The starting design is an 89-residue minibinder that finds no well-defined place to sit on its target, a DUF2283 domain-containing protein from Anaerolineae. All structures and binding outcomes here are computed, not measured.

Target sequence: MVQQLLITNHTITFDYDTLQDMLYILFEPVTGATFYEDVPDMPGIMRRYRAEDERLIGITAHNVKDRLPPGKSPEQAVRQLAQSLVEQLI

Starting binder: MDERRELAKELIRFIEEFLREHGLDDAIISVSVHIHGNRFFIKIKFRYYSGYGYELADDLKDRFDLYVELDDDDDDDDVVIIYAYPRRQ

A model of the two together, with the target as the first chain:
Amino acid sequence: MVQQLLITNHTITFDYDTLQDMLYILFEPVTGATFYEDVPDMPGIMRRYRAEDERLIGITAHNVKDRLPPGKSPEQAVRQLAQSLVEQLI
Amino acid sequence: MDERRELAKELIRFIEEFLREHGLDDAIISVSVHIHGNRFFIKIKFRYYSGYGYELADDLKDRFDLYVELDDDDDDDDVVIIYAYPRRQ
Repeated sequence: MVQQLLITNHTITFDYDTLQDMLYILFEPVTGATFYEDVPDMPGIMRRYRAEDERLIGITAHNVKDRLPPGKSPEQAVRQLAQSLVEQLI
Repeated sequence: MDERRELAKELIRFIEEFLREHGLDDAIISVSVHIHGNRFFIKIKFRYYSGYGYELADDLKDRFDLYVELDDDDDDDDVVIIYAYPRRQ
């Protein structure tokens, strides 16, 4: 389910794929080919770049269930994780 | 300069050209290269599966001096996964 975050007057979308246990955070729609690069010292967290110009277009996390904060609804926990990753990696 | 990013971009260009030369460029949904340590995972998703995976893997091996393995995605018949990493020596 695609949801939105408002950060610094920009709307960012995020989508949690429960089957693959992956969180996709996008700053803009995906057009064309992309590449992912591991974030150093953050296993399972990747930055996603548009290949044409190396623009950072998103953040992707796998193994999401193990990262969720306790004591929240699943939707709130995923939102908090997405917010935290954006704040750490931009 | 990140040499792995440059290699990833070069791989993407090569893959897109290979697919175009085989008439597959209008069937492509996505091409992505995942840089994972010293390895690359290449996922190609098609609107319909073409079966050119082994030929592409051989071309990648020869062109880029890589160890290359090919796999189908068990969860999606439309996805070809190619594992590639620098030759060790």

Each round mutates the parent, meaning the best binder so far.

## Round 1: A8→E

A8 lies in helix 1, with no contacts to trust yet. If the binder carried A8→E, would binding get stronger?

Result: No, it is predicted to weaken, and the parent stays. Neither version docks convincingly, so contacts cannot explain why.

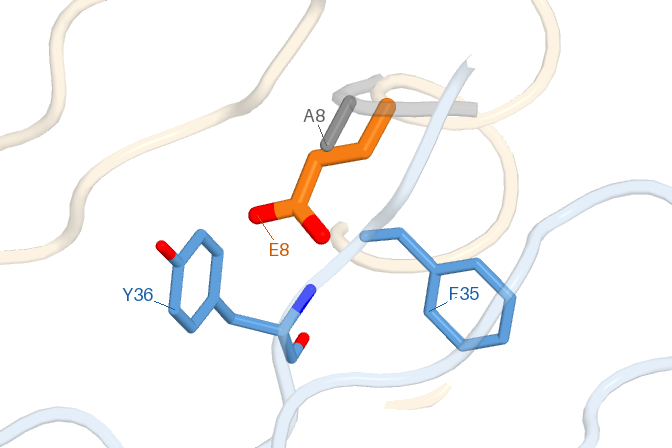
A8→E near target F35 and Y36, with the old binder overlaid on the new pose; close-ups show old side chains gray, new ones orange and target residues blue. Here and below, any dashes link polar atoms that lie close in one sampled model; only those that persist from model to model count as bonds in the text.

## Round 2: V31→L + H34→Y

Both positions are in strand 1 of the still unplaced binder. Up, down or flat: how does V31→L + H34→Y affect binding?

Result: Up, in the prediction, and this becomes the parent. A defined pose appears: binder L31 rests against target A33 and forms a backbone hydrogen bond with target T34, while binder Y34 packs against target Y36 and M46. The larger side chains probably help seat the strand alongside the target's, though neither can take sole credit.

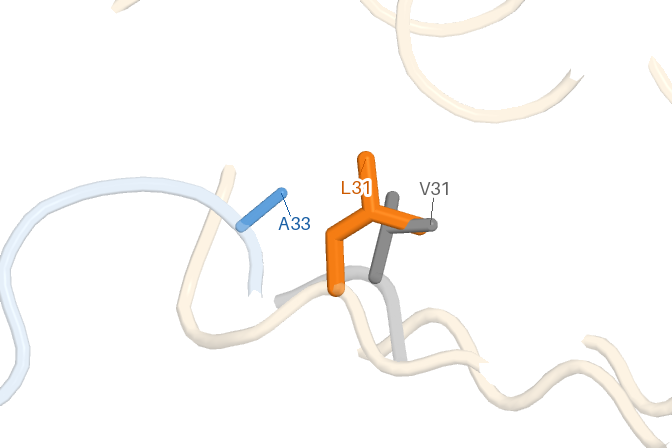
V31→L beside target A33.

## Round 3: Y34→F

Binder Y34 leans on target Y36 and M46. Can I order Y34→F without worrying about losing binding?

Result: Yes, predicted binding holds steady, though the parent keeps tyrosine. Phenylalanine touches the same partners, suggesting that the ring matters more than the hydroxyl.

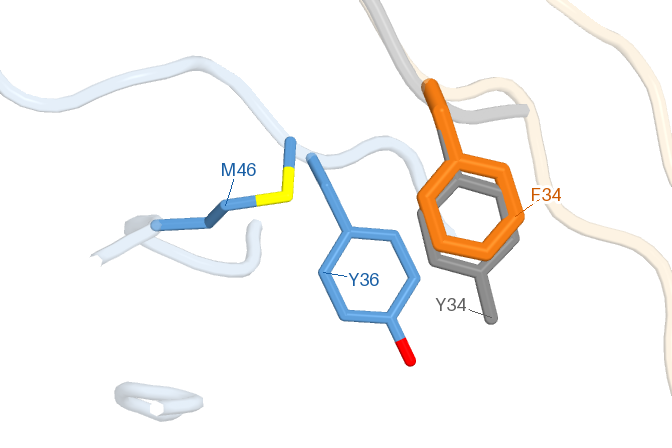
Y34→F with target Y36 and M46.

## Round 4: R5→K + K9→Y

In helix 1, binder R5 packs against target F35 and E37 and forms salt bridges with target E37 and E54. Binder K9 also pairs with that E54. Is R5→K + K9→Y an improvement or a regression?

Result: A large predicted regression, so both are dropped. The binder loses its defined pose, plausibly because lysine cannot reproduce arginine's broad contacts and tyrosine removes a positive charge. Their effects cannot be separated.

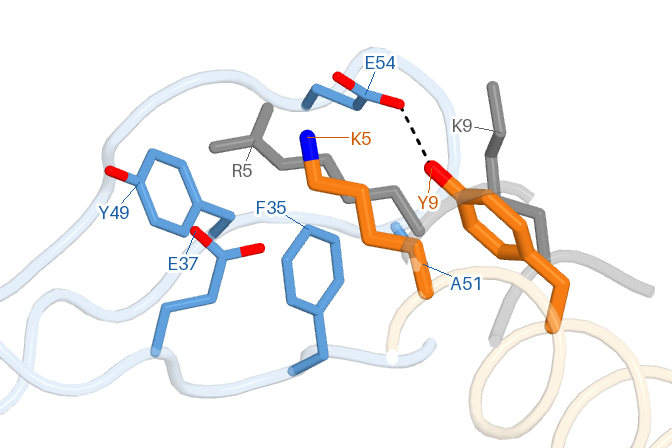
R5→K + K9→Y with target F35, E37, Y49, A51 and E54.

## Round 5: D75→R

Binder D75 sits in an aspartate-rich loop with no lasting target contact. Does D75→R leave the target bound more firmly?

Result: Yes, far more firmly in the prediction, and it is carried forward. R75 gains no stable partner, and binder I35 loses a backbone hydrogen bond to target D38, so contacts don't explain the gain. Reducing the binder's negative charge may ease repulsion from the acidic target.

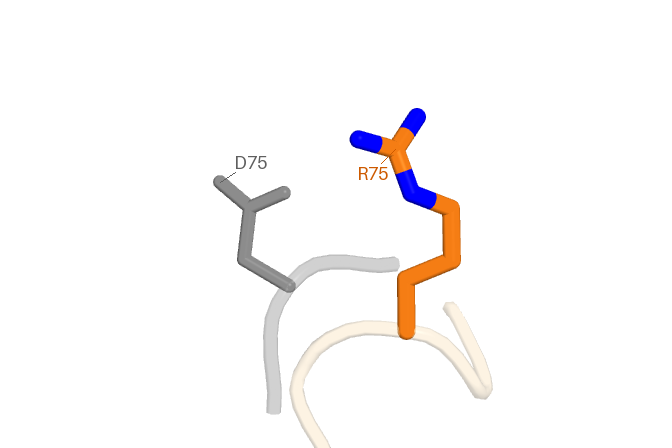
D75→R, with the old binder overlaid on the new pose and no target residue near enough to draw.

## Round 6: K9→L + S32→D

Binder K9 touches target F35 and salt-bridges to target E54. In strand 1, binder S32 hydrogen-bonds to target T34 and touches target Y36. Would K9→L + S32→D strengthen binding?

Result: Yes, it is predicted to get stronger, and both join the parent. L9 gives up the salt bridge but packs against target F35, A51 and E54. D32 keeps serine's contacts and adds a salt bridge to target R48. Binder E6 also no longer sits near the like-charged target E54. Better hydrophobic packing and charge pairing could both contribute.

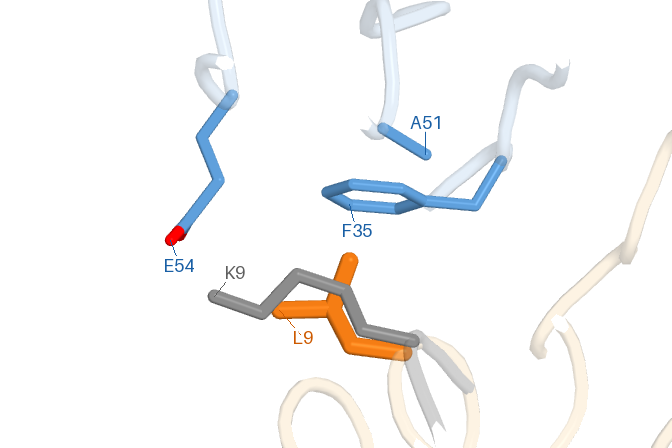
K9→L with target F35, A51 and E54.

## Round 7: H36→T

Binder H36, in strand 1, hydrogen-bonds to target D38 and rests on target M46. Does H36→T send binding up, down or leave it flat?

Result: Flat, as modelled, and the parent stays. Threonine only grazes target D38, so histidine's side-chain contacts seem dispensable.

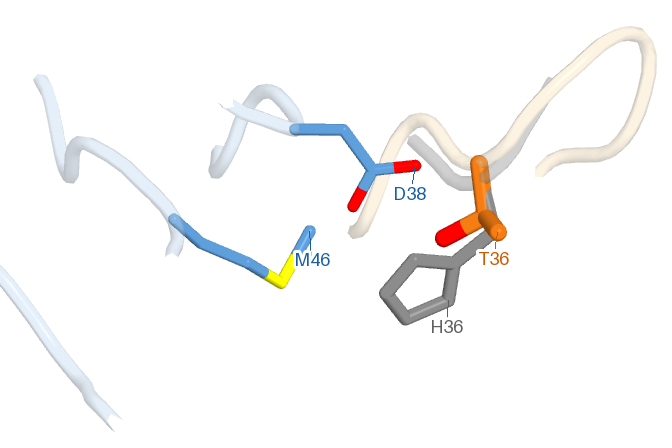
H36→T with target D38 and M46.

## Round 8: V68→A

Binder V68, in strand 3, makes no consistent target contact. Can I order V68→A without losing binding?

Result: Yes, binding is expected to hold, and the parent is unchanged. Alanine also stays out of the interface, which probably explains the tolerance.

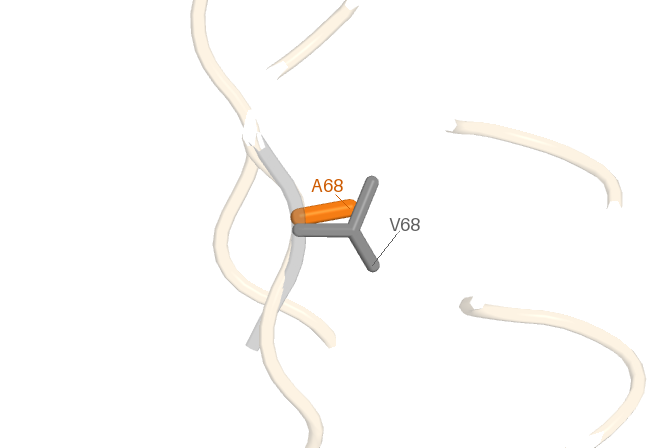
V68→A, with no target residue close enough to show.

## Round 9: V80→I

Binder V80, in strand 4, has no regular partner on the target. Is V80→I an improvement or a regression?

Result: Neither; predicted binding is on par, so valine stays. Isoleucine's extra carbon finds no target contact either.

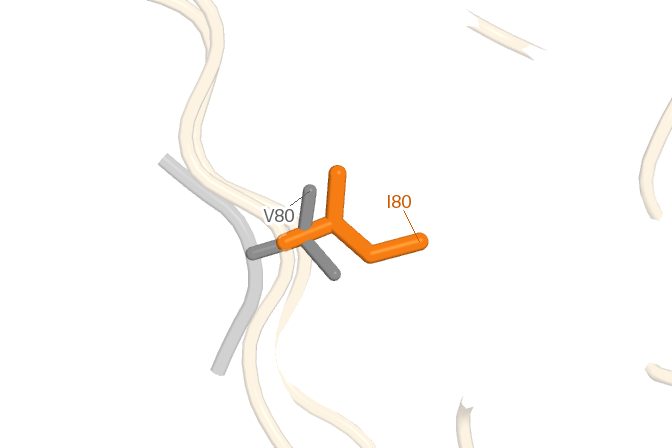
V80→I, with no target residue in drawing range.

## Round 10: N38→G + S50→D

Binder N38 and S50 are loop residues without lasting target contacts. I'm curious: does N38→G + S50→D hold the target more firmly?

Result: No, far less firmly in the prediction, and the pair is discarded. Neither new residue engages the target, though binder H36 shifts its packing from target M46 to D38. That hardly explains so large a loss; a floppier loop or added negative charge might.

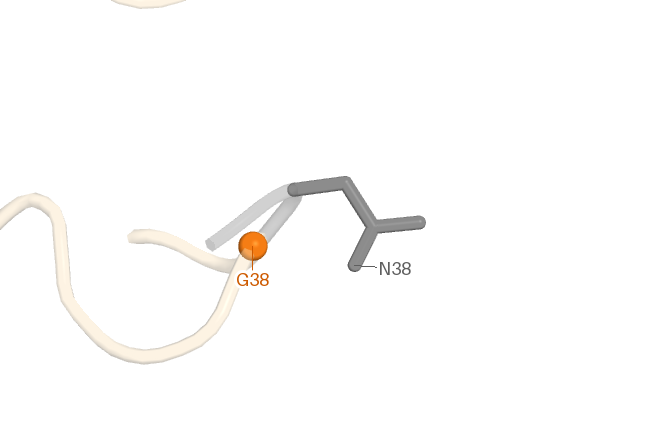
N38→G, with no target residue near enough to draw.

## Round 11: L31→Q + D32→L

Binder L31 contacts target A33 and T34, while binder D32 engages target T34, Y36 and R48. If the binder carried L31→Q + D32→L, would binding get stronger?

Result: No, it is predicted to weaken sharply, so the parent stays. No reliable pose remains. A polar residue replaces a hydrophobic contact, and leucine cannot form aspartate's salt bridge; either could unseat the strand.

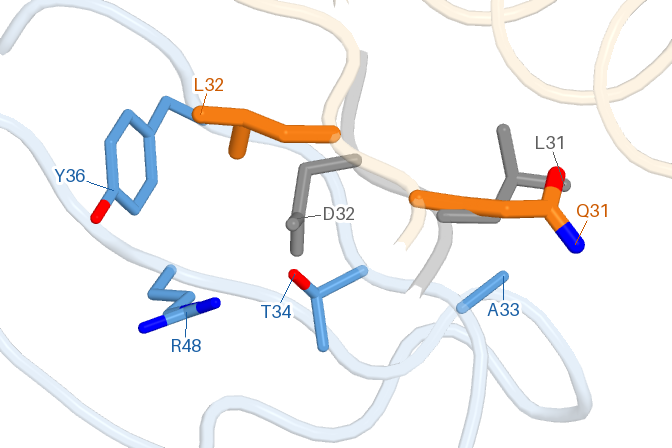
L31→Q + D32→L with target A33, T34, Y36 and R48.

## Round 12: L9→Y + Y34→I

Binder L9 nestles against target F35, A51 and E54, and binder Y34 against target Y36 and M46. Up, down or flat for L9→Y + Y34→I?

Result: Far down, as computed, and neither is kept. Both retain their partners, and Y9 adds a hydrogen bond to target E54. Binder I35 and G37 gain contacts with target E37 and D38, respectively, while binder I12 loses target A51 and binder H36 loses target M46. The new shapes may shift the binder into a poorer fit.

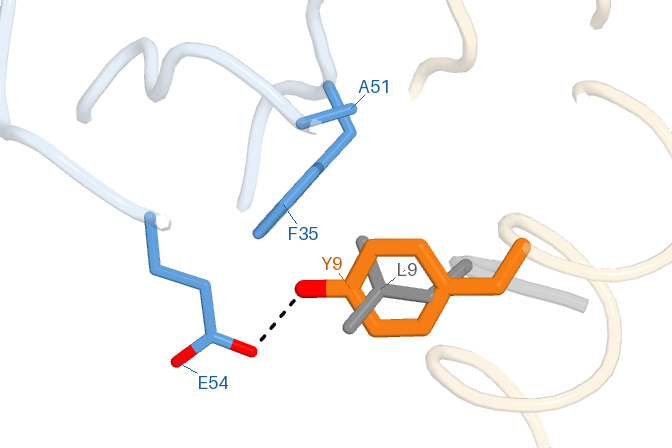
L9→Y with target F35, A51 and E54.

## Round 13: D77→P

Binder D77 lies in the acidic loop, without a stable target contact. Can I order D77→P without risking binding?

Result: No, predicted binding drops, and aspartate stays. Proline makes no lasting contact, although binder I35 now touches target E37, and the backbones of binder I35 and G37 hydrogen-bond to target D38. Removing negative charge is apparently not enough; proline may constrain the loop unfavorably.

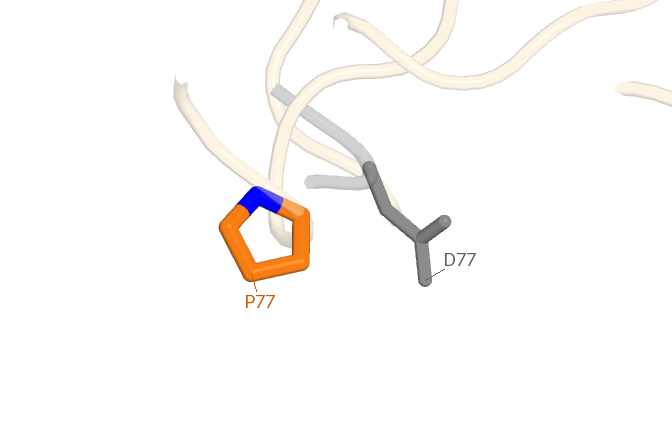
D77→P, with the old binder overlaid on the new pose and no target residue in drawing range.

## Round 14: H36→T + D58→N

Binder H36 touches target D38 and M46, while binder D58, in helix 2, is outside the interface. Is H36→T + D58→N an improvement or a regression?

Result: Neither; it is predicted to match the parent, which stays. T36 again just brushes target D38, and N58 finds no partner. Since H36→T alone is neutral, D58→N probably does little.

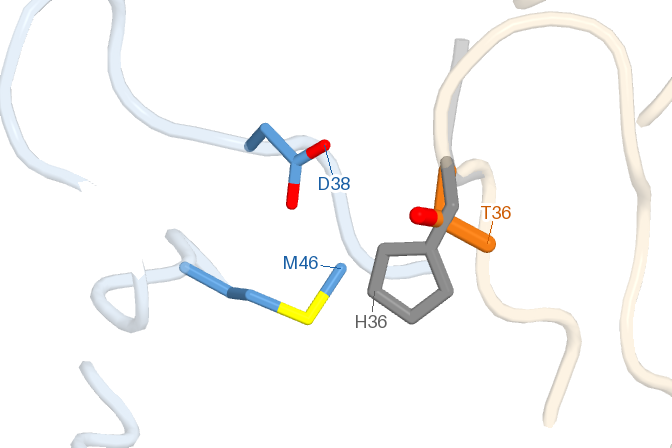
H36→T beside target D38 and M46.

## Round 15: I28→V + V68→A

Neither binder I28, in a loop, nor V68, in strand 3, consistently meets the target. Does I28→V + V68→A bind it more firmly?

Result: No, about as firmly in the prediction, so the parent stands. The smaller side chains also remain off the interface, likely why trimming them matters little.

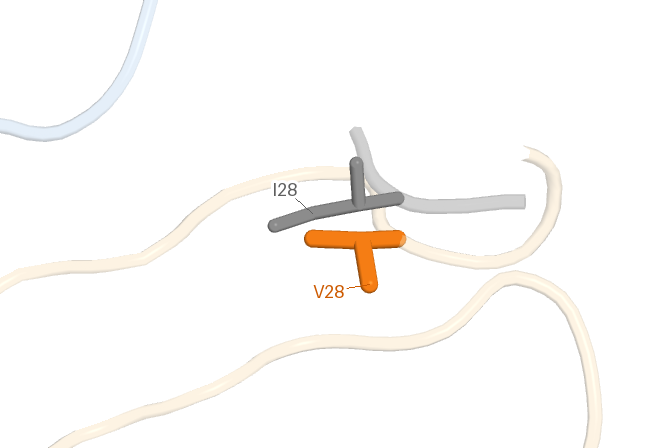
I28→V, with no target residue close enough to show.

## Round 16: L11→I + Y85→W

Binder L11, in helix 1, and Y85, in strand 4, lack lasting target contacts. Would L11→I + Y85→W make binding stronger?

Result: No, it is predicted to weaken, and both are dropped. Neither new residue engages the target. The extra contacts of round 13 return, but binder Y34 loses target M46. Altered packing within the binder may disturb its binding strand.

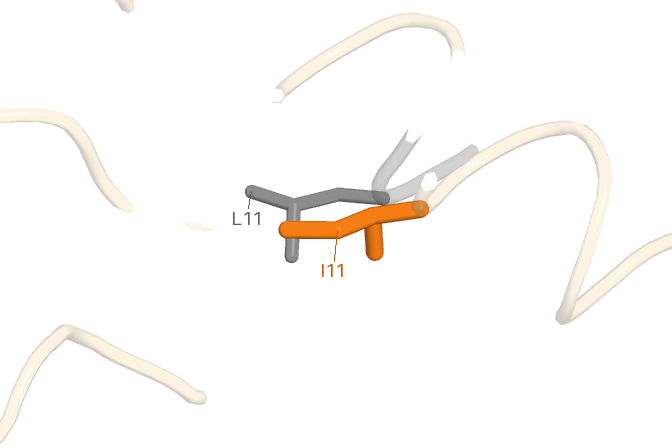
L11→I, with no target residue near enough to draw.

## What this target wants

The best design comes from round 6, carries K9→L + V31→L + S32→D + H34→Y + D75→R, and is predicted to bind far better than the start, with a confidently modelled interface.

Final binder: MDERRELALELIRFIEEFLREHGLDDAIISLDVYIHGNRFFIKIKFRYYSGYGYELADDLKDRFDLYVELDDDDRDDDVVIIYAYPRRQ

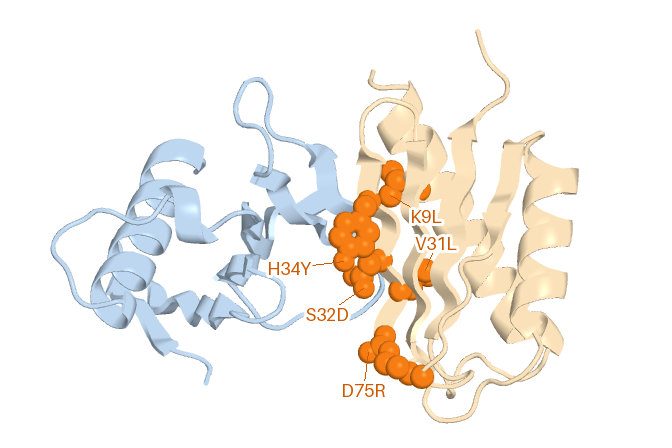
The final complex, with the target pale blue, the binder pale orange and side chains that differ from the start as orange spheres.

The predictions favor a strand that pairs with the target's own, with the backbones of binder L31, V33 and I35 hydrogen-bonding along target T34 and Y36. On that binder strand, they favor a hydrophobic residue at 31 against target A33, an acid at 32 facing target R48, and an aromatic ring at 34 over target Y36 and M46. Position 36 accepts histidine or threonine.

Helix 1 completes the modelled interface: arginine at 5 meets target E37 and E54, while aliphatic residues at 9 and 12 cover target F35, A51 and A33. Away from the interface, arginine is strongly favored over aspartate at binder position 75.

The predictions argue against proline at binder position 77 and against reversing the hydrophobic and polar pattern at 31 and 32. Tyrosine at 9 appears in two large losses, though never alone. Changes outside the interface also need care, as N38→G + S50→D and L11→I + Y85→W both lower predicted binding.